Student: The target is the psi subunit of DNA polymerase III from Gammaproteobacteria: MTTRRDWQLQQLGITQWSLRRPGALQGEIAISIPAHIRLVMVAEEPPALTEPLVSDILRALTLTPDQVLQVTPERVAMLPQGSRCNSWRLGTEEPLLLEGAQVTTPGLDELRANPAARAALWQQICTHEHDFFPSRE

The starting binder is a nanobody, numbered sequentially along its chain: EVQLVESGGGLVQPGGSLTLSCAASGFTLSSYANAWYRQAPGKKRELVAGILRRGITLYMDSVKGRFTISRDNAKNSVYLQMNSLRAEDTAVYYCAAHSSTEEGLSYWGQGTLVTVSS

In silico complex, binder last:
């Protein structure tokens, strides 16, 4: 027994078994999703959350900026795979193994300029409304 | 029978106003997200305004400040108040109700024509 940490890892044999599962291996230790986060935004160049179009979309989802975690596509693999959190892939189609609603849009410039892209976003929000706004019923 | 019926379209001069109405029967409109879409000739259908189940609204940029979506739950109806109309607002306007993830879970009306012309 070389260290206390080595002994503690040995006691967590269940964790080692869980890390071998598909999905769990990519979500380990480098990035956690804090409990107050309600949306993971994936973007190559994450915009300011105060950007007017972004702010409008967050308002429609009843989110405040402090509830949004922004990551780049390179860091997606570091997320806890299989975790439940809604997500928005902005200008990227990087695979994202989170549970919950996943909406995908083109980048912000195209989203501003293209009415079909905005309609597609709205339809995705409507399709996933139960995940964004759970029924109180 | 599930039905959405639009009304209130017509011919109007630039700068004028119209109110579009959409009455639902056979289901409760407020249990769904509601929206107005439009389709001009030769163009793709586009979202104009939406209202979520919780009453939160969204608008396309070109209609912000000119159009207002609202819903009257007692009348099972959704409305689009259109002010300061422009020629580019000419289109067939469709009411829609969107439910959860399944294909075909959107209910659509047959549309009402709005023509903005001098």

Where do they meet?

Tutor: On a mostly helical surface. Binder A35, L47, L52 and L58 surround target W122, while binder R53 and K64 form salt bridges with target E129 and D56, respectively. These complexes are models, and every binding outcome is predicted from them rather than measured.

Student: What does S to W at position 100 do? This CDR3 serine grazes target C126, T127 and H130.

Tutor: Predicted affinity falls. The design has no reliable placement, so contacts cannot explain why.

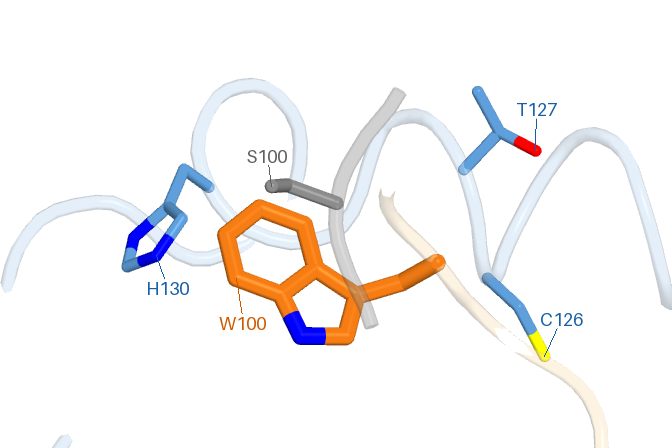
S to W at position 100 near target C126, T127 and H130, with the old side chain gray, the new one orange and target residues blue. In every panel, a dashed line is a polar contact in that particular model; the text goes by what most predictions agree on, which may be fewer bonds.

Student: And H to F at position 98, where CDR3 rests against target C126?

Tutor: The calculation disfavors it. The geometry is uncertain, but histidine's polar ring may suit this spot better than a purely hydrophobic one.

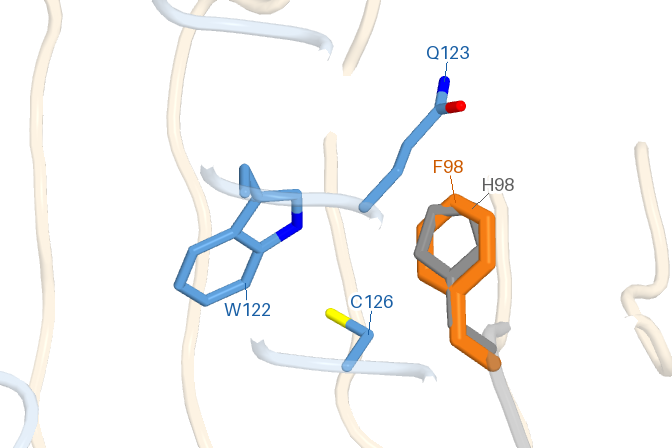
H to F at position 98, overlaid on the earlier pose, with target W122, Q123 and C126.

Student: In CDR2, G50 brushes target W122. What about G to A at position 50?

Tutor: That is expected to hurt. No dependable pose emerges, though even a methyl group might crowd the tryptophan.

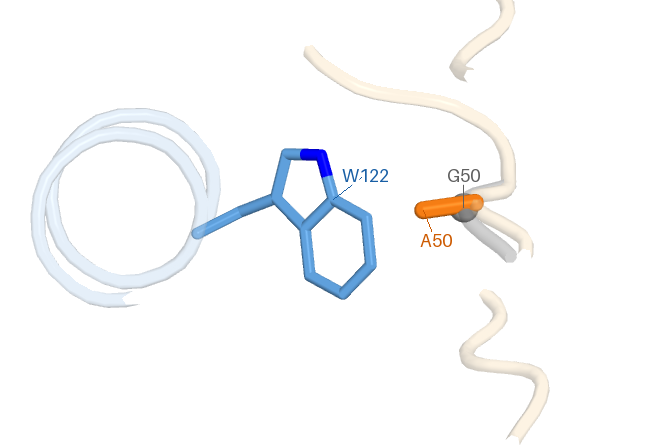
G to A at position 50, overlaid on the earlier pose, with target W122.

Student: And G to I at position 50, beside the same tryptophan?

Tutor: It is also predicted to be damaging, with the placement again unresolved. Both results suggest there is little room for a side chain.

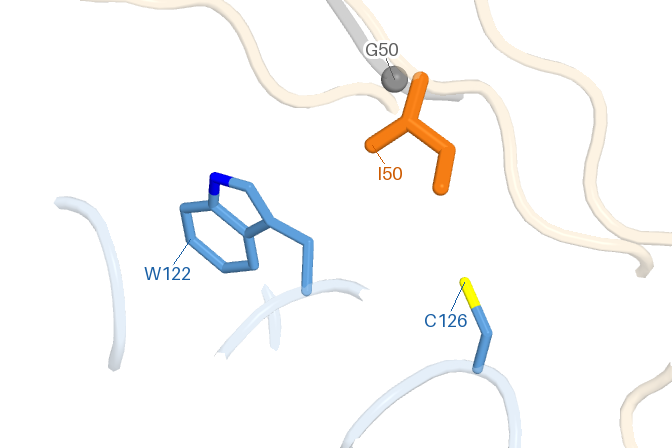
G to I at position 50, with target W122 and C126.

Student: Back at the serine skimming target C126, T127 and H130, how does S to Q at position 100 fare?

Tutor: It is predicted to be tolerated, with little change, so the starting design remains the current lead. Its pose is uncertain, but a flexible polar chain may fit more easily than tryptophan.

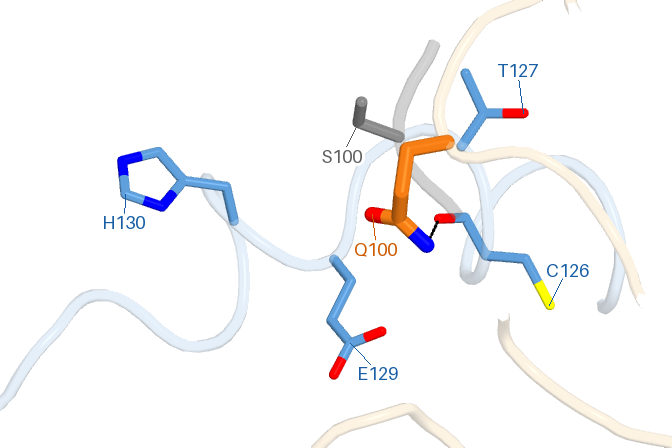
S to Q at position 100, with target C126, T127, E129 and H130.

Student: What about S to A at position 106, a CDR3 residue with no lasting target contact?

Tutor: Predicted affinity rises sharply, making this the current lead. Alanine has no lasting contact either, but binder H98 now packs against and hydrogen-bonds to target W122, and binder R54 hydrogen-bonds to the backbone of target F133. The effect is probably indirect, perhaps through loop shape.

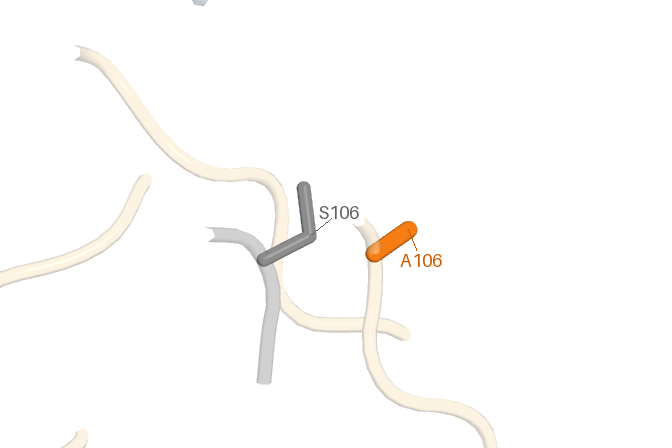
S to A at position 106, with no target residue close enough to draw.

Student: In CDR1, A33 leans on target C126. What follows from A to G at position 33?

Tutor: The calculation favors it, and it joins A106 in the current lead. Glycine only grazes C126, but binder Y37 gains packing with target A119, binder L58 with target D56, and binder S99 forms a backbone hydrogen bond to target T127. Binder H98 loses its hydrogen bond to target W122. Removing the methyl may let the surfaces settle differently.

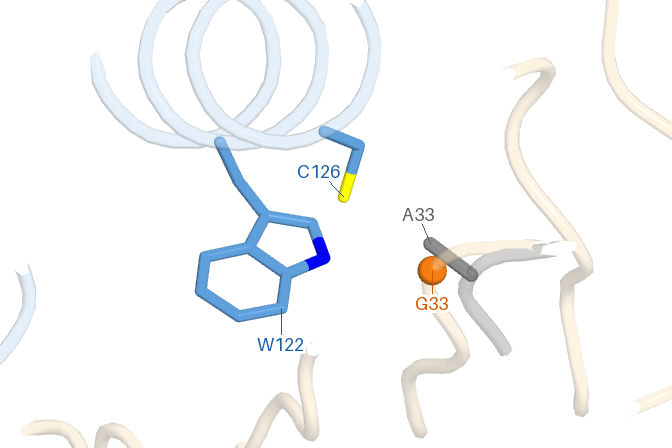
A to G at position 33, with target W122 and C126.

Student: And E to K at position 103? This CDR3 glutamate lightly contacts target Q123, Q124, T127 and H128.

Tutor: Predicted affinity falls steeply. Lysine keeps only a faint contact with T127. The charge reversal may matter, but such light contacts don't explain the size of the drop.

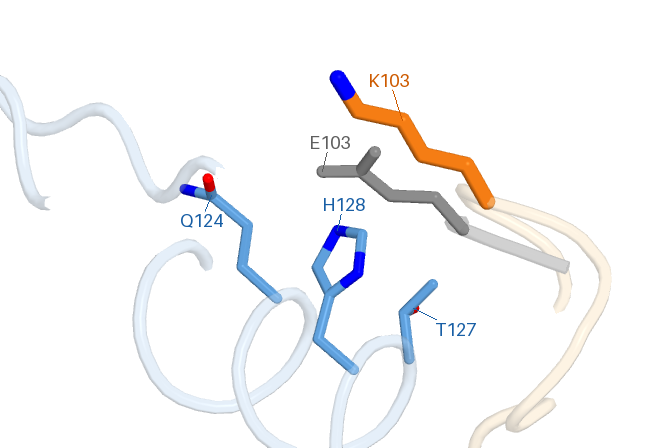
E to K at position 103, with target Q124, T127 and H128.

Student: In the current lead, CDR2's I56 sits against target A60 and F133. What about I to L at position 56?

Tutor: It is strongly disfavored by the calculation. Leucine merely brushes target A60 and T62. It matches isoleucine in size, so its different branching probably fits poorly.

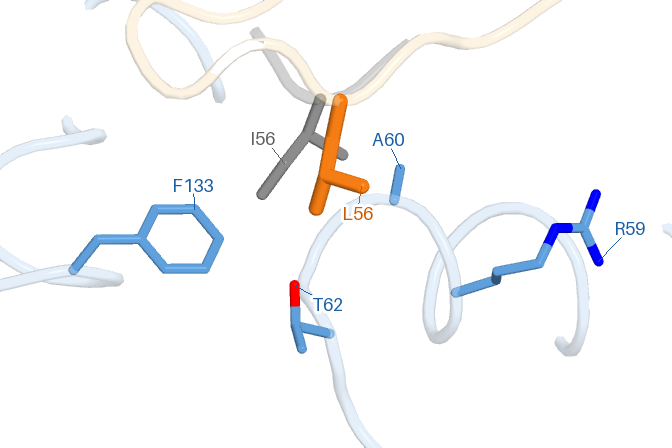
I to L at position 56, with target R59, A60, T62 and F133.

Student: What about G to F at position 33, where glycine just reaches target C126?

Tutor: That is expected to hurt badly. The pose is unreliable, but since glycine is favored over alanine, a ring is plausibly too bulky.

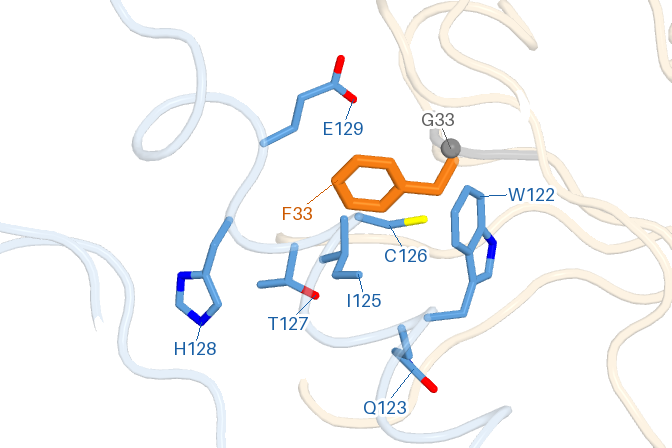
G to F at position 33, overlaid on the earlier pose, with target residues including W122, C126 and E129.

Student: CDR2's L58 lies against target D56, A60 and W122. How does L to H at position 58 do?

Tutor: It is inferior by the computed score. Histidine keeps A60 and W122 but loses D56, and binder I56 no longer packs against target A60. A flat, polar ring may fill this space less well.

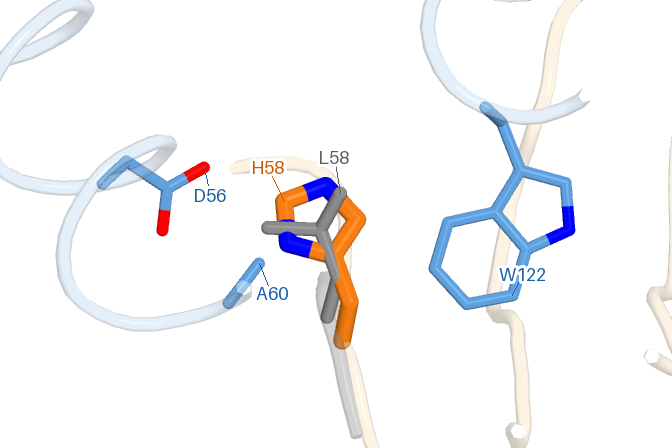
L to H at position 58, with target D56, A60 and W122.

Student: And E to Y at position 102, where CDR3 skims target T127?

Tutor: The mutation is predicted to be very damaging. Tyrosine grazes target Q123 instead, while binder L58 loses target D56 and binder S99 loses its hydrogen bond to target T127. That suggests a shift extending beyond the loop.

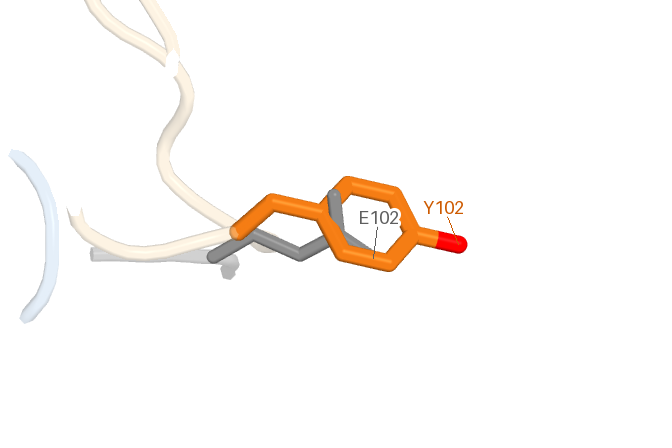
E to Y at position 102, with no target residue within drawing range.

Student: What does S to Q at position 99 do? This serine makes the backbone hydrogen bond to target T127.

Tutor: Predicted affinity falls a long way. Glutamine hardly contacts T127, and binder L58 loses its packing with target D56. A small side chain may be what lets the backbone approach.

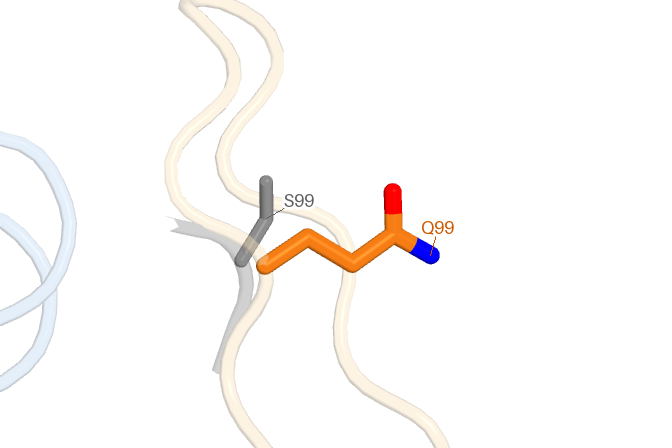
S to Q at position 99, with no target residue near enough to show.

Student: And G to R at position 33, replacing the glycine that brushes target C126?

Tutor: The calculation heavily disfavors it. No trustworthy pose results, but arginine, like phenylalanine, probably needs more room than is available.

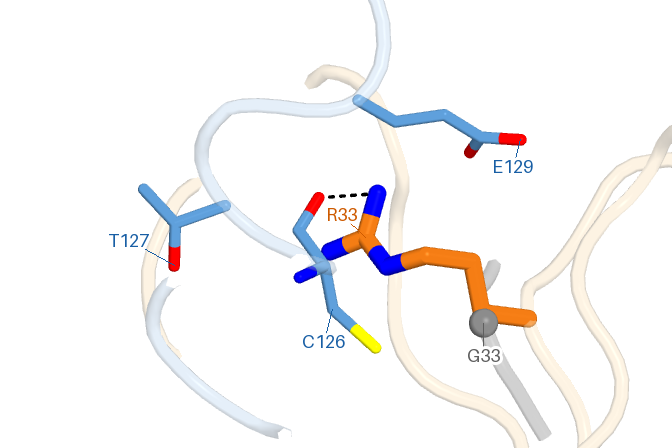
G to R at position 33, with target C126, T127 and E129.

Student: In CDR2, I51 has only a glancing contact with target W122. What about I to L at position 51?

Tutor: That design is far inferior by the computed score. The glancing contact remains, but binder L58 loses target D56 and binder S99 loses its bond to target T127. Isoleucine may support the shape of the binding face from within.

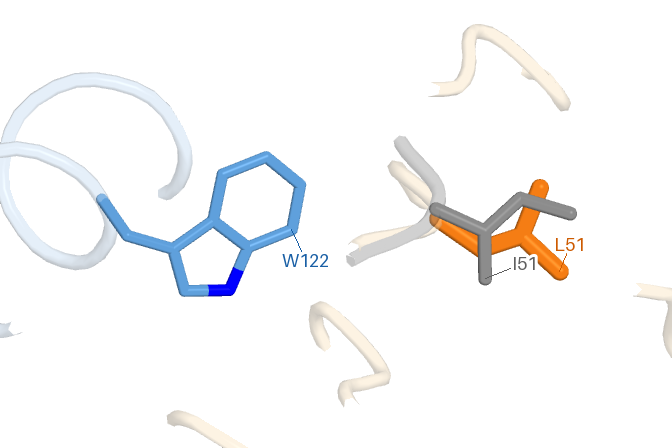
I to L at position 51, with target W122.

Student: What happens with I to R at position 56, where isoleucine meets target A60 and F133?

Tutor: It is expected to hurt greatly. The placement is uncertain, though a long, charged chain may suit those nonpolar neighbors poorly.

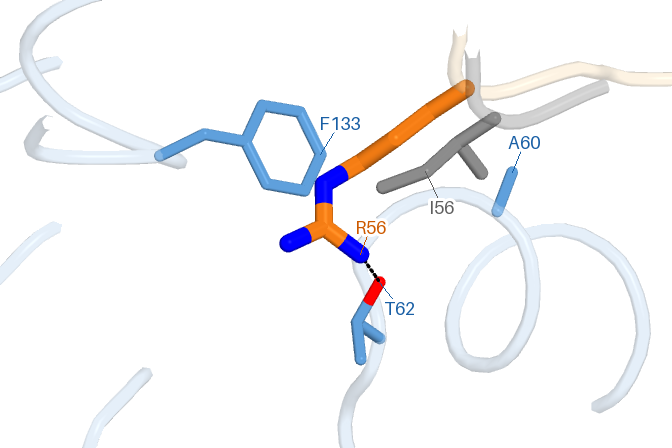
I to R at position 56, with target A60, T62 and F133.

Student: And I to G at position 56, starting from those same contacts?

Tutor: Predicted affinity rises markedly, and this becomes the current lead. Glycine only skims target A60 and W122. Binder L58 trades target A60 for target I57, and binder K64 no longer sits near the like-charged target R59. Since leucine and arginine are both disfavored, glycine's small size or backbone freedom may permit a fit that larger residues block.

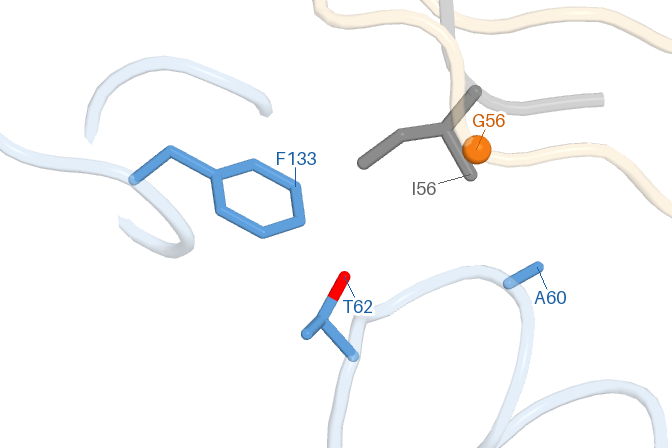
I to G at position 56, with target A60, T62 and F133.

Student: Which design is best overall?

Tutor: The one combining A to G at position 33, I to G at position 56 and S to A at position 106: EVQLVESGGGLVQPGGSLTLSCAASGFTLSSYGNAWYRQAPGKKRELVAGILRRGGTLYMDSVKGRFTISRDNAKNSVYLQMNSLRAEDTAVYYCAAHSSTEEGLAYWGQGTLVTVSS

Its predicted affinity is far above that of the starting design, and its interface is modeled with confidence.

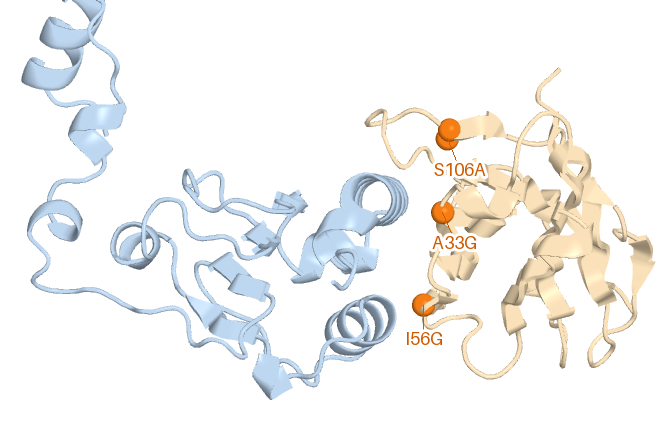
The final complex, with the target pale blue, the binder pale orange and mutated positions 33, 56 and 106 as orange spheres.

Student: So what does this target want from a binder?

Tutor: The predictions favor a largely hydrophobic surround for target W122, supplied by binder A35, L47, L52, L58 and H98. Binder L52 also reaches target I125 and F133, and binder L58 reaches target D56 and I57. Complementary charges border this core: binder E46, R53 and K64 pair with target R118, E129 and D56, respectively. Of these binder positions, only 58 and 98 are probed by mutation, with leucine and histidine preferred.

The predictions also favor glycine at binder positions 33, 50 and 56, alanine at 106, and serine at 99 with its backbone bond to target T127. They argue against bulk at 33, 50 and 56, tryptophan at 100, tyrosine at 102 and lysine at 103. Even exchanging isoleucine for leucine, at 51 or 56, is predicted to be costly.